A binder for the DUF35 domain-containing protein of an unclassified Rhodococcus faced a mixed chemical problem. The site combined strands rich in valine with loops bearing proline and histidine, so a nanobody had to cover nonpolar surface while accommodating the polar and charged groups scattered through it.

Target sequence: MTDFPTPVRSTHDSAEFFDAARQGRLLLRRCSACGTVRAPHAPVCPACHESVHSTLDADGTGTLVSWSVVHRSPLPDVTGPYVVGVVETREGPWLPLRLLCAEDTTLHAGQRVSYTSAPTGEDGEPIIAGVPIAANQH

Starting nanobody: QVQLVESGGGLVQPRGSLRLSCAASGFSLRYFDVSWYRQAPGKEREMVSTILAKDGSTNYSDSVKGRFTISRDNAKNTVYLHMNSLKPEDTAVYYCNADFFLYSPWGQGTQVTVSS

Backbone model:
Amino acid sequence: MTDFPTPVRSTHDSAEFFDAARQGRLLLRRCSACGTVRAPHAPVCPACHESVHSTLDADGTGTLVSWSVVHRSPLPDVTGPYVVGVVETREGPWLPLRLLCAEDTTLHAGQRVSYTSAPTGEDGEPIIAGVPIAANQH
Amino acid sequence: QVQLVESGGGLVQPRGSLRLSCAASGFSLRYFDVSWYRQAPGKEREMVSTILAKDGSTNYSDSVKGRFTISRDNAKNTVYLHMNSLKPEDTAVYYCNADFFLYSPWGQGTQVTVSS
């Protein structure tokens, strides 16, 4: 089952991210000054430190860089195991995403990952999770 | 347990130096962008510095540029903030954050106090 038991709550300046996530879109930020694309929660540009940005949706699939099986979550009432993957977006940023797969799934660096909306708890905000794509789908 | 723990704060005189540590357990910090934030009494939390995982790029707010250096030691699973030429206005609780799974619990932080 792919549900997250603990609700994620919207915080400062995160509303646009969660609005996009409800529609299955992984929102990213693009620096208005230099064009560097960054993570959706990054308040300033990592290249030039300017805060003014536009938004864009991550396109297509990402590429799995690394993953970990989390056996004991730091969140209350969240029990393991579950998988967190670091995914490289086509637009550049590396993002940590919950992976929707069994903890004993064989994963490979370089494997493609699609993005999907996933609910959190009964009244939490949706998040974007990653779905590993099996090798040799063609 | 997956967590980040800040340490290394303390009481220091003006123009002094401190090194803060952001140690990760339960996951490899090498793959995550890490940012330091600070919050002074009665003020909003502000970003101080960021180090990217992908290419090691660093960035600093104008108020600390030239005085603070962020660095990463993947062997120790730790990110550091080297603070030099400290000023009374640097007094704050310092927090690190790795944007882990869009999950943003703030830890207790580490207090830096620059006195006299």

All structures and binding effects here were computed rather than measured, and experiments might show otherwise. Residues were numbered sequentially along each chain, not by an antibody scheme. Each trial was made on, and compared with, the best design so far, called the baseline.

Trial 1, Leu102→Thr in CDR3, left predicted affinity about the same. Leucine had rested against target Phe17, whereas threonine met target Val8, and binder Pro105 picked up target Leu75. The exchanges apparently balanced, and the starting design remained the baseline.

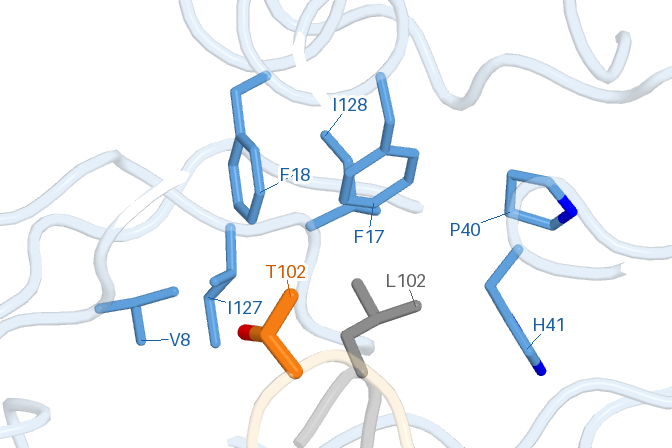
Leu102→Thr, with the old side chain gray, the new one orange and target residues, including Val8 and Phe17, blue. Here and below, any dashes link polar atoms that lie close in one sampled model; the text counts only contacts that most of the models share.

In trial 2, Lys54→Ile in CDR2 was expected to reduce affinity greatly. Lysine had formed a salt bridge with target Glu88, hydrogen-bonded to the backbone of target Gly92 and lain against target Trp94. Isoleucine could supply neither polar interaction, which probably explained why the variant could not be placed reliably on the target.

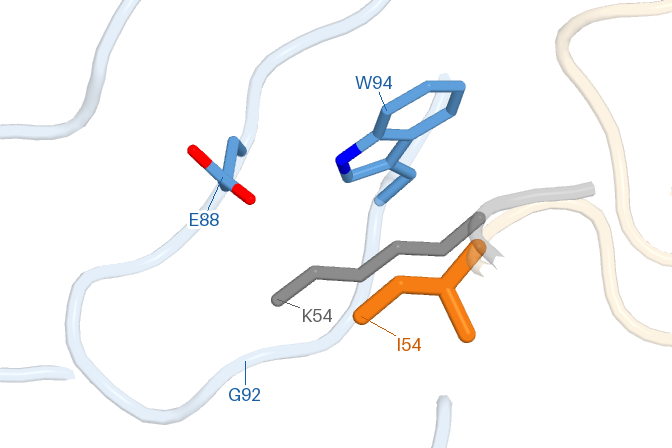
Lys54→Ile, laid onto the baseline pose beside target Glu88, Gly92 and Trp94.

Trial 3 combined Lys54→Asn/Asn59→Lys, and predicted affinity decreased sharply. No dependable binding mode emerged. Asparagine at 54 lacked the charge and reach for the salt bridge, while the second CDR2 mutation removed a side chain that had touched target Pro46 and hydrogen-bonded to target His49. Either could have contributed.

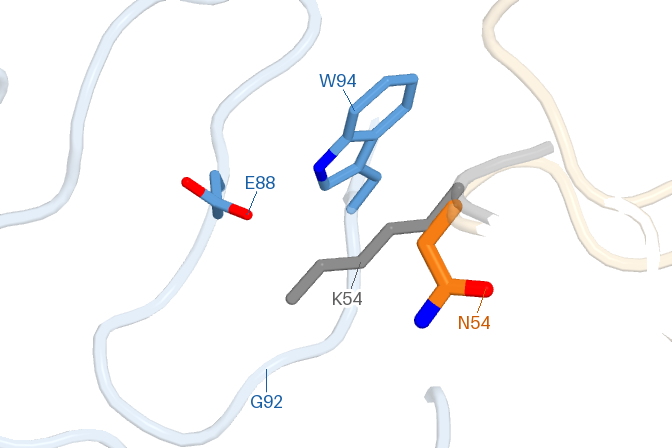
Lys54→Asn, superimposed on the baseline pose with target Glu88, Gly92 and Trp94.

Tyr31→Met/Lys54→Asn, in trial 4, was expected to hurt badly. Tyr31 in CDR1 had covered target Val65, Ser66 and Val86, and the variant's position on the target was uncertain. Every replacement of Lys54 had now ended this way, suggesting a common cause, although methionine's share could not be separated.

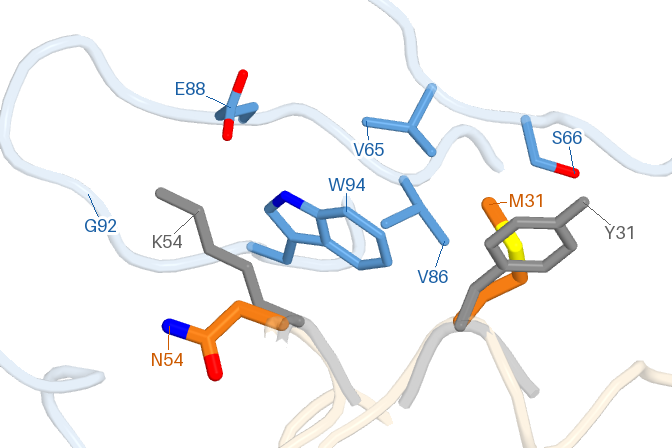
Tyr31→Met/Lys54→Asn on the baseline pose, with target Val65, Val86, Glu88 and Trp94.

Trial 5 introduced Asn59→Trp/Phe101→Pro, and predicted affinity increased. Trp59 lay against target Val44 instead of Pro46 and His49. In CDR3, phenylalanine had contacted target Leu97, Arg98 and Ile127, whereas proline settled on Val84, Pro96 and Leu97. The nanobody shifted, moving its Leu102 from target Phe17 to Tyr82 and Arg98. Proline's compact ring may have suited the nonpolar strands and stiffened the loop, but neither mutation was tested alone. Both entered the baseline.

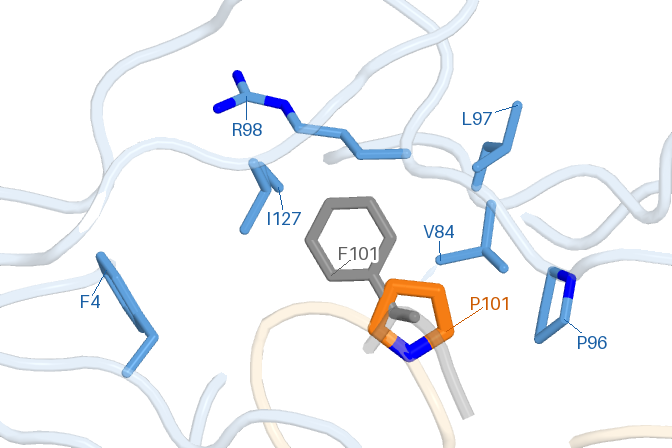
Phe101→Pro among target Val84, Pro96, Leu97, Arg98 and Ile127.

In trial 6, Trp59→Asn/Leu102→Ser was expected to reduce affinity substantially. Asn59 still reached target Val44, but of leucine's target partners, Tyr82, Arg98 and Ile127, serine kept only the last. The pose moved, parting binder Phe100 from target Val70 and binder Pro101 from target Val84. A small polar residue at 102 may have left the loop poorly supported.

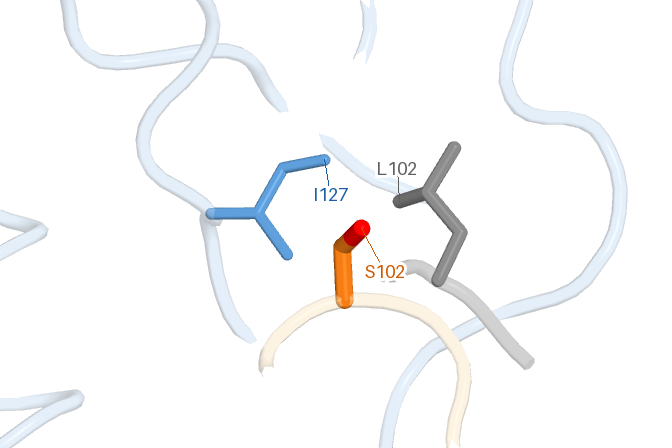
Leu102→Ser near target Ile127, with the old binder laid onto the new pose.

With Trp59→Phe/Leu102→His in trial 7, predicted affinity decreased. Phenylalanine preserved the contact with target Val44, while histidine retained only target Ile127, and binder Tyr103 lost target Pro74. The missing contacts again pointed to position 102, without isolating it.

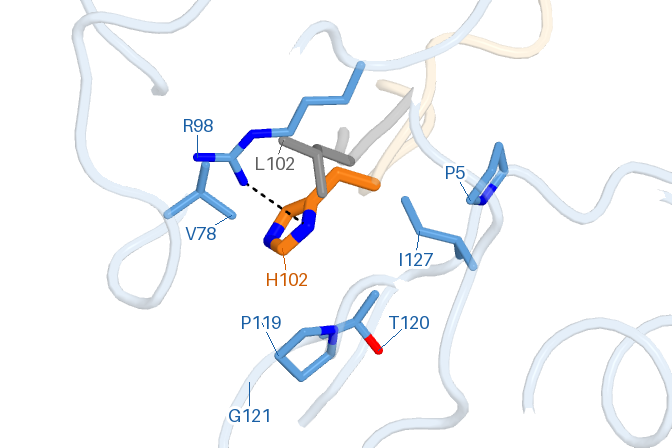
Leu102→His with target Val78, Arg98, Thr120 and Ile127.

Trial 8 made the CDR1 mutations Tyr31→Val/Phe32→Tyr, which were expected to hurt severely. Tyr31 had spanned target Val65, Ser66, Val86 and Trp94, and Phe32 had sat on target Val86 and Pro96. The variant had no convincing placement. Shrinking one side chain and adding a hydroxyl to the other plausibly spoiled the fit to this largely nonpolar patch.

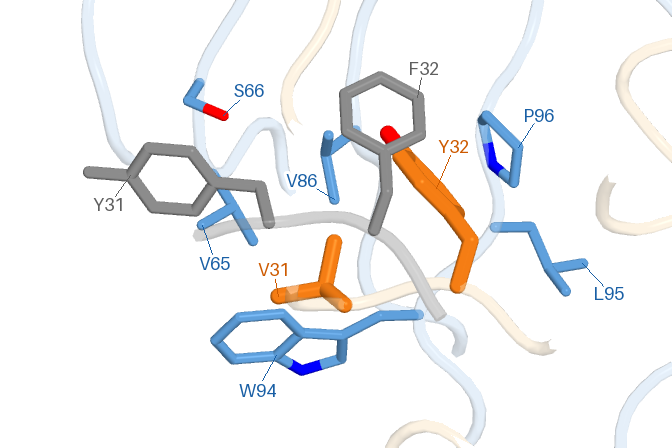
Tyr31→Val/Phe32→Tyr beside target Val65, Ser66, Val86, Trp94 and Pro96.

Tyr103→Ala in CDR3, the only mutation in trial 9, was expected to enhance affinity. Alanine still touched target Pro74, and new backbone hydrogen bonds ran from binder Pro101 to target Tyr82 and from binder Leu102 to target Ser73 and Tyr82. Removing the bulky ring probably let the neighboring main chain approach these partners. Ala103 joined Trp59 and Pro101 in the baseline.

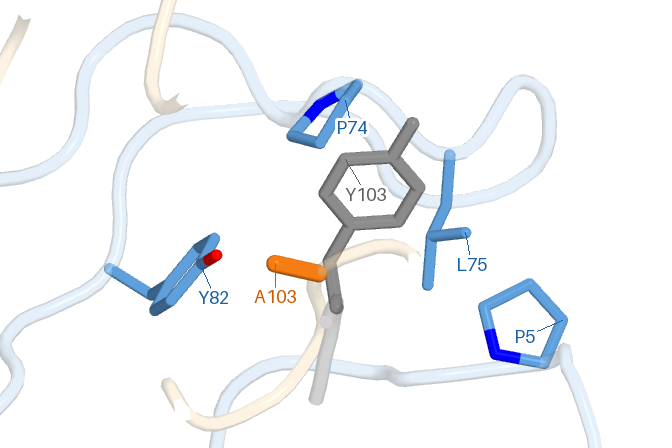
Tyr103→Ala with target Pro74, Leu75 and Tyr82.

In trial 10, Asp99→Lys/Phe100→Val in CDR3 decreased predicted affinity. Aspartate had only grazed target Pro96, and lysine gained contact with target His41 and a hydrogen bond to target Thr6. However, phenylalanine had bridged target Val70 and Val84, while valine scarcely reached Val84. The pose shifted and binder Ala103 left target Pro74, so lost packing may have outweighed the gains.

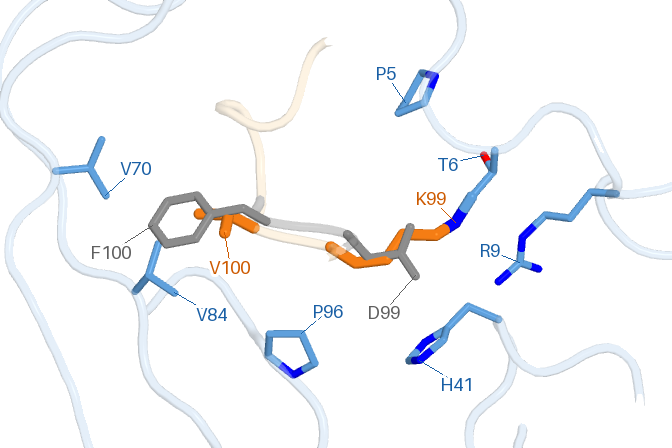
Asp99→Lys/Phe100→Val with target Thr6, His41, Val70 and Val84.

Trial 11 tested Tyr31→Thr/Pro101→Thr, and predicted affinity decreased steeply. The complex could not be modelled with confidence. Threonine offered less surface than tyrosine to the patch around target Val86, and less backbone restraint than proline beside target Tyr82 and Val84. Either loss might have unsettled the interface.

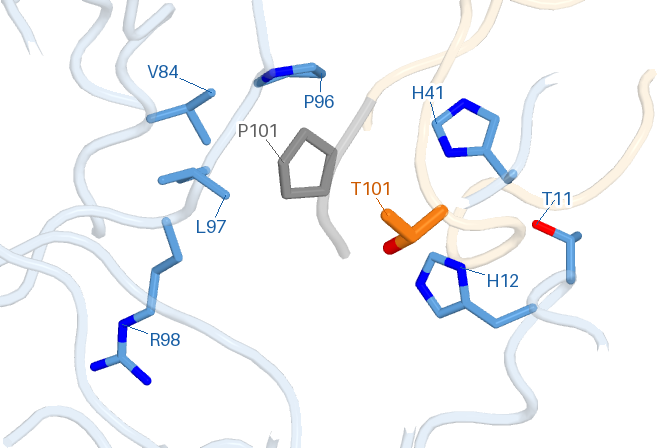
Pro101→Thr, overlaid on the baseline pose near target Val84, Pro96 and Leu97.

Phe100→Tyr/Leu102→Phe, in trial 12, was expected to reduce affinity greatly. In a shifted pose, residue 100 left target Val70 and Val84 for Pro96, Leu97, Ile127 and the Arg98 backbone. Residue 102 gave up its hydrogen bonds to target Ser73 and Tyr82 for a patch around Phe17 and His41. The larger side chains apparently could not both fit the earlier arrangement.

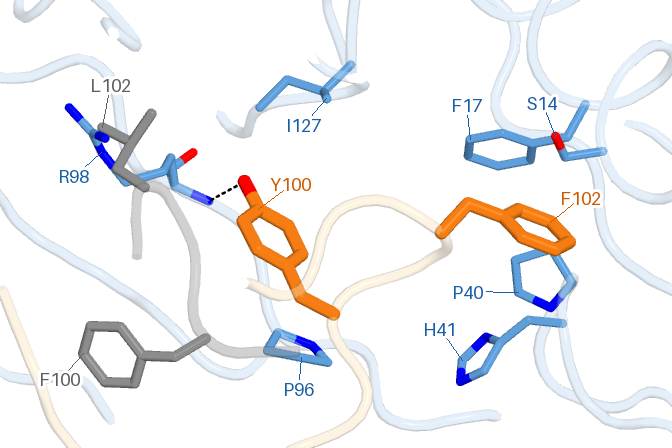
Phe100→Tyr/Leu102→Phe with target Phe17, His41, Pro96 and Arg98, the old binder laid onto the new pose.

In trial 13, Phe27→Ile in CDR1 was expected to hurt. Phenylalanine had merely brushed target Ser68, and isoleucine made no consistent contact, so direct packing explained little. Binder Leu102 gained target Ile127 but lost its hydrogen bond to target Tyr82, hinting at an indirect effect on loop shape.

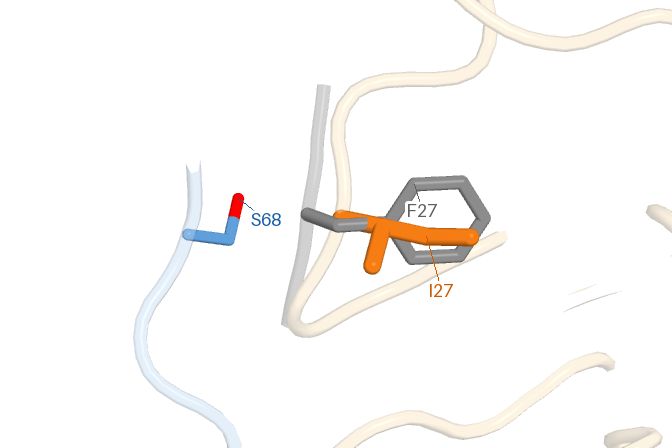
Phe27→Ile beside target Ser68.

Trial 14 paired Trp59→Leu/Asp99→Lys, and predicted affinity decreased markedly. Leucine kept tryptophan's target partners, Val44 and His49, and lysine only skimmed target His41 and Pro96. The losses lay elsewhere, including the hydrogen bonds from binder Pro101 to target Tyr82 and from binder Leu102 to target Ser73. Lys99 had now appeared in two poorer variants, though never alone.

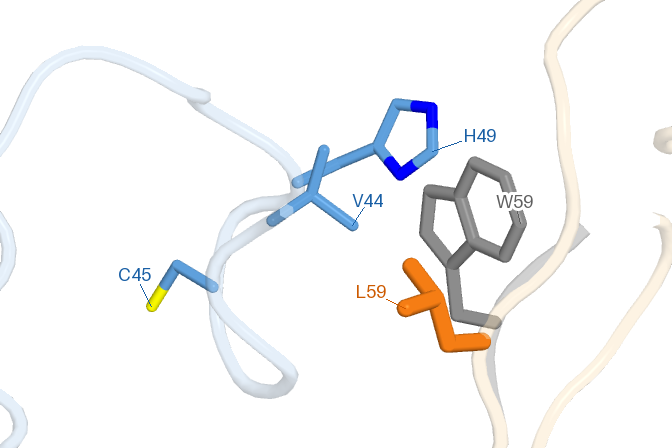
Trp59→Leu with target Val44, Cys45 and His49.

After Tyr31→Leu/Asp99→Tyr in trial 15, predicted affinity was essentially unchanged. Leucine made only glancing contact with target Ser66, Val86 and Trp94, while Tyr99 lay against target His41, which also gained a hydrogen bond with binder Asp33. A loss at 31 may have cancelled a gain at 99. The baseline stayed as it was.

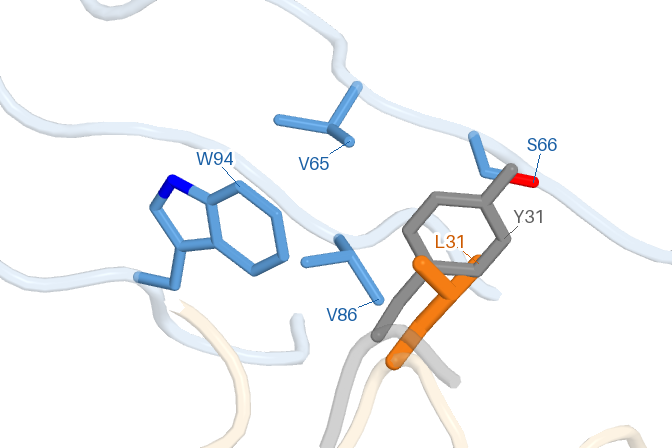
Tyr31→Leu against target Val65, Ser66, Val86 and Trp94.

In trial 16, Tyr31→Leu/Ala53→Tyr was expected to hurt considerably. No reliable pose was found. Ala53 in CDR2 had fitted against target Trp94, next to binder Lys54, and a tyrosine there may have crowded that corner just as Leu31 loosened the adjacent packing.

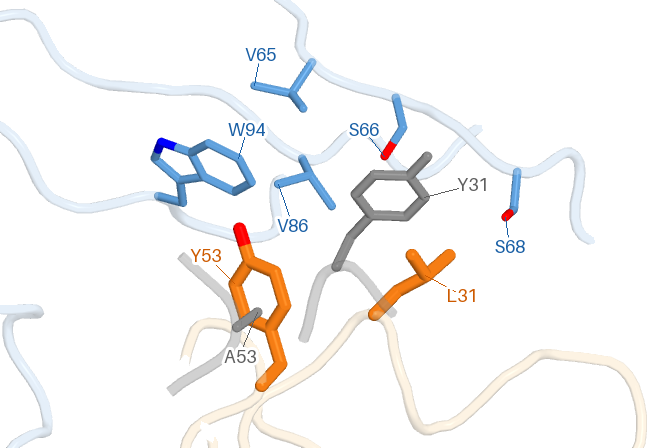
Tyr31→Leu/Ala53→Tyr with target Val65, Ser66, Val86 and Trp94.

Trial 17, Trp59→Asn/Asp99→Tyr, was expected to enhance affinity. Asn59 traded tryptophan's packing on target Val44 and His49 for contact with Pro46 and a hydrogen bond to His49. Tyr99 again lay against target His41, where aspartate had offered little. Binder Met47 gained target Val44, although binder Pro101 lost its hydrogen bond to target Tyr82. Each mutation plausibly suited its neighboring histidine, and both were kept.

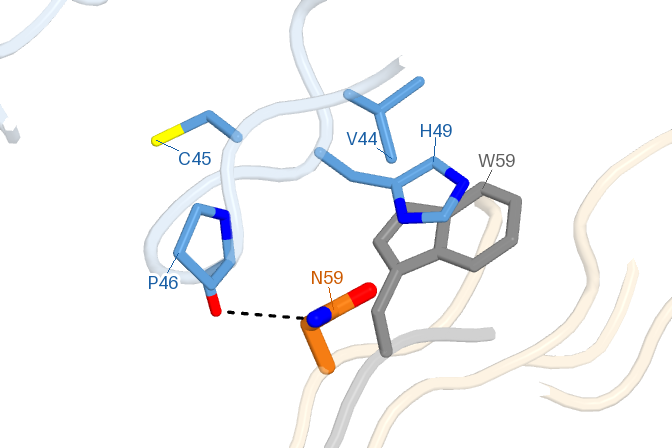
Trp59→Asn beside target Val44, Cys45, Pro46 and His49.

The variant from trial 17 was the best overall, with predicted affinity far above that of the start. Because position 59 had reverted, it differed only by Asp99→Tyr/Phe101→Pro/Tyr103→Ala.

Final nanobody: QVQLVESGGGLVQPRGSLRLSCAASGFSLRYFDVSWYRQAPGKEREMVSTILAKDGSTNYSDSVKGRFTISRDNAKNTVYLHMNSLKPEDTAVYYCNAYFPLASPWGQGTQVTVSS

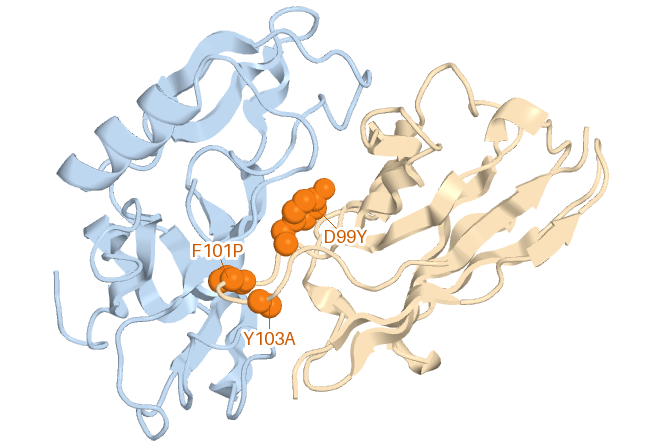
The final complex, with the target pale blue, the binder pale orange and the side chains changed by Asp99→Tyr/Phe101→Pro/Tyr103→Ala as orange spheres.

The predictions favored a binder that covered the target's nonpolar strands with rings: Tyr31 and Phe32 around target Val86, Phe100 across target Val70 and Val84, and Pro101 beside target Pro96 and Leu97. They also favored a long, positive side chain at 54 to pair with target Glu88, leucine at 102, and a small residue at 103 that left the CDR3 backbone free to bond with target Ser73 and Tyr82. Tyr99 and Asn59, favored as a pair, met target His41 and His49.

The clearest things to avoid, each shown by a single mutation, were isoleucine in place of Lys54 or Phe27 and a bulky tyrosine at 103. With less certainty, since the mutations came in pairs, the predictions also disfavored shrinking 31 or 100, enlarging 53, adding a hydroxyl to Phe32 or Phe100, placing lysine at 99, and replacing Leu102 with serine, histidine or phenylalanine once Pro101 was present.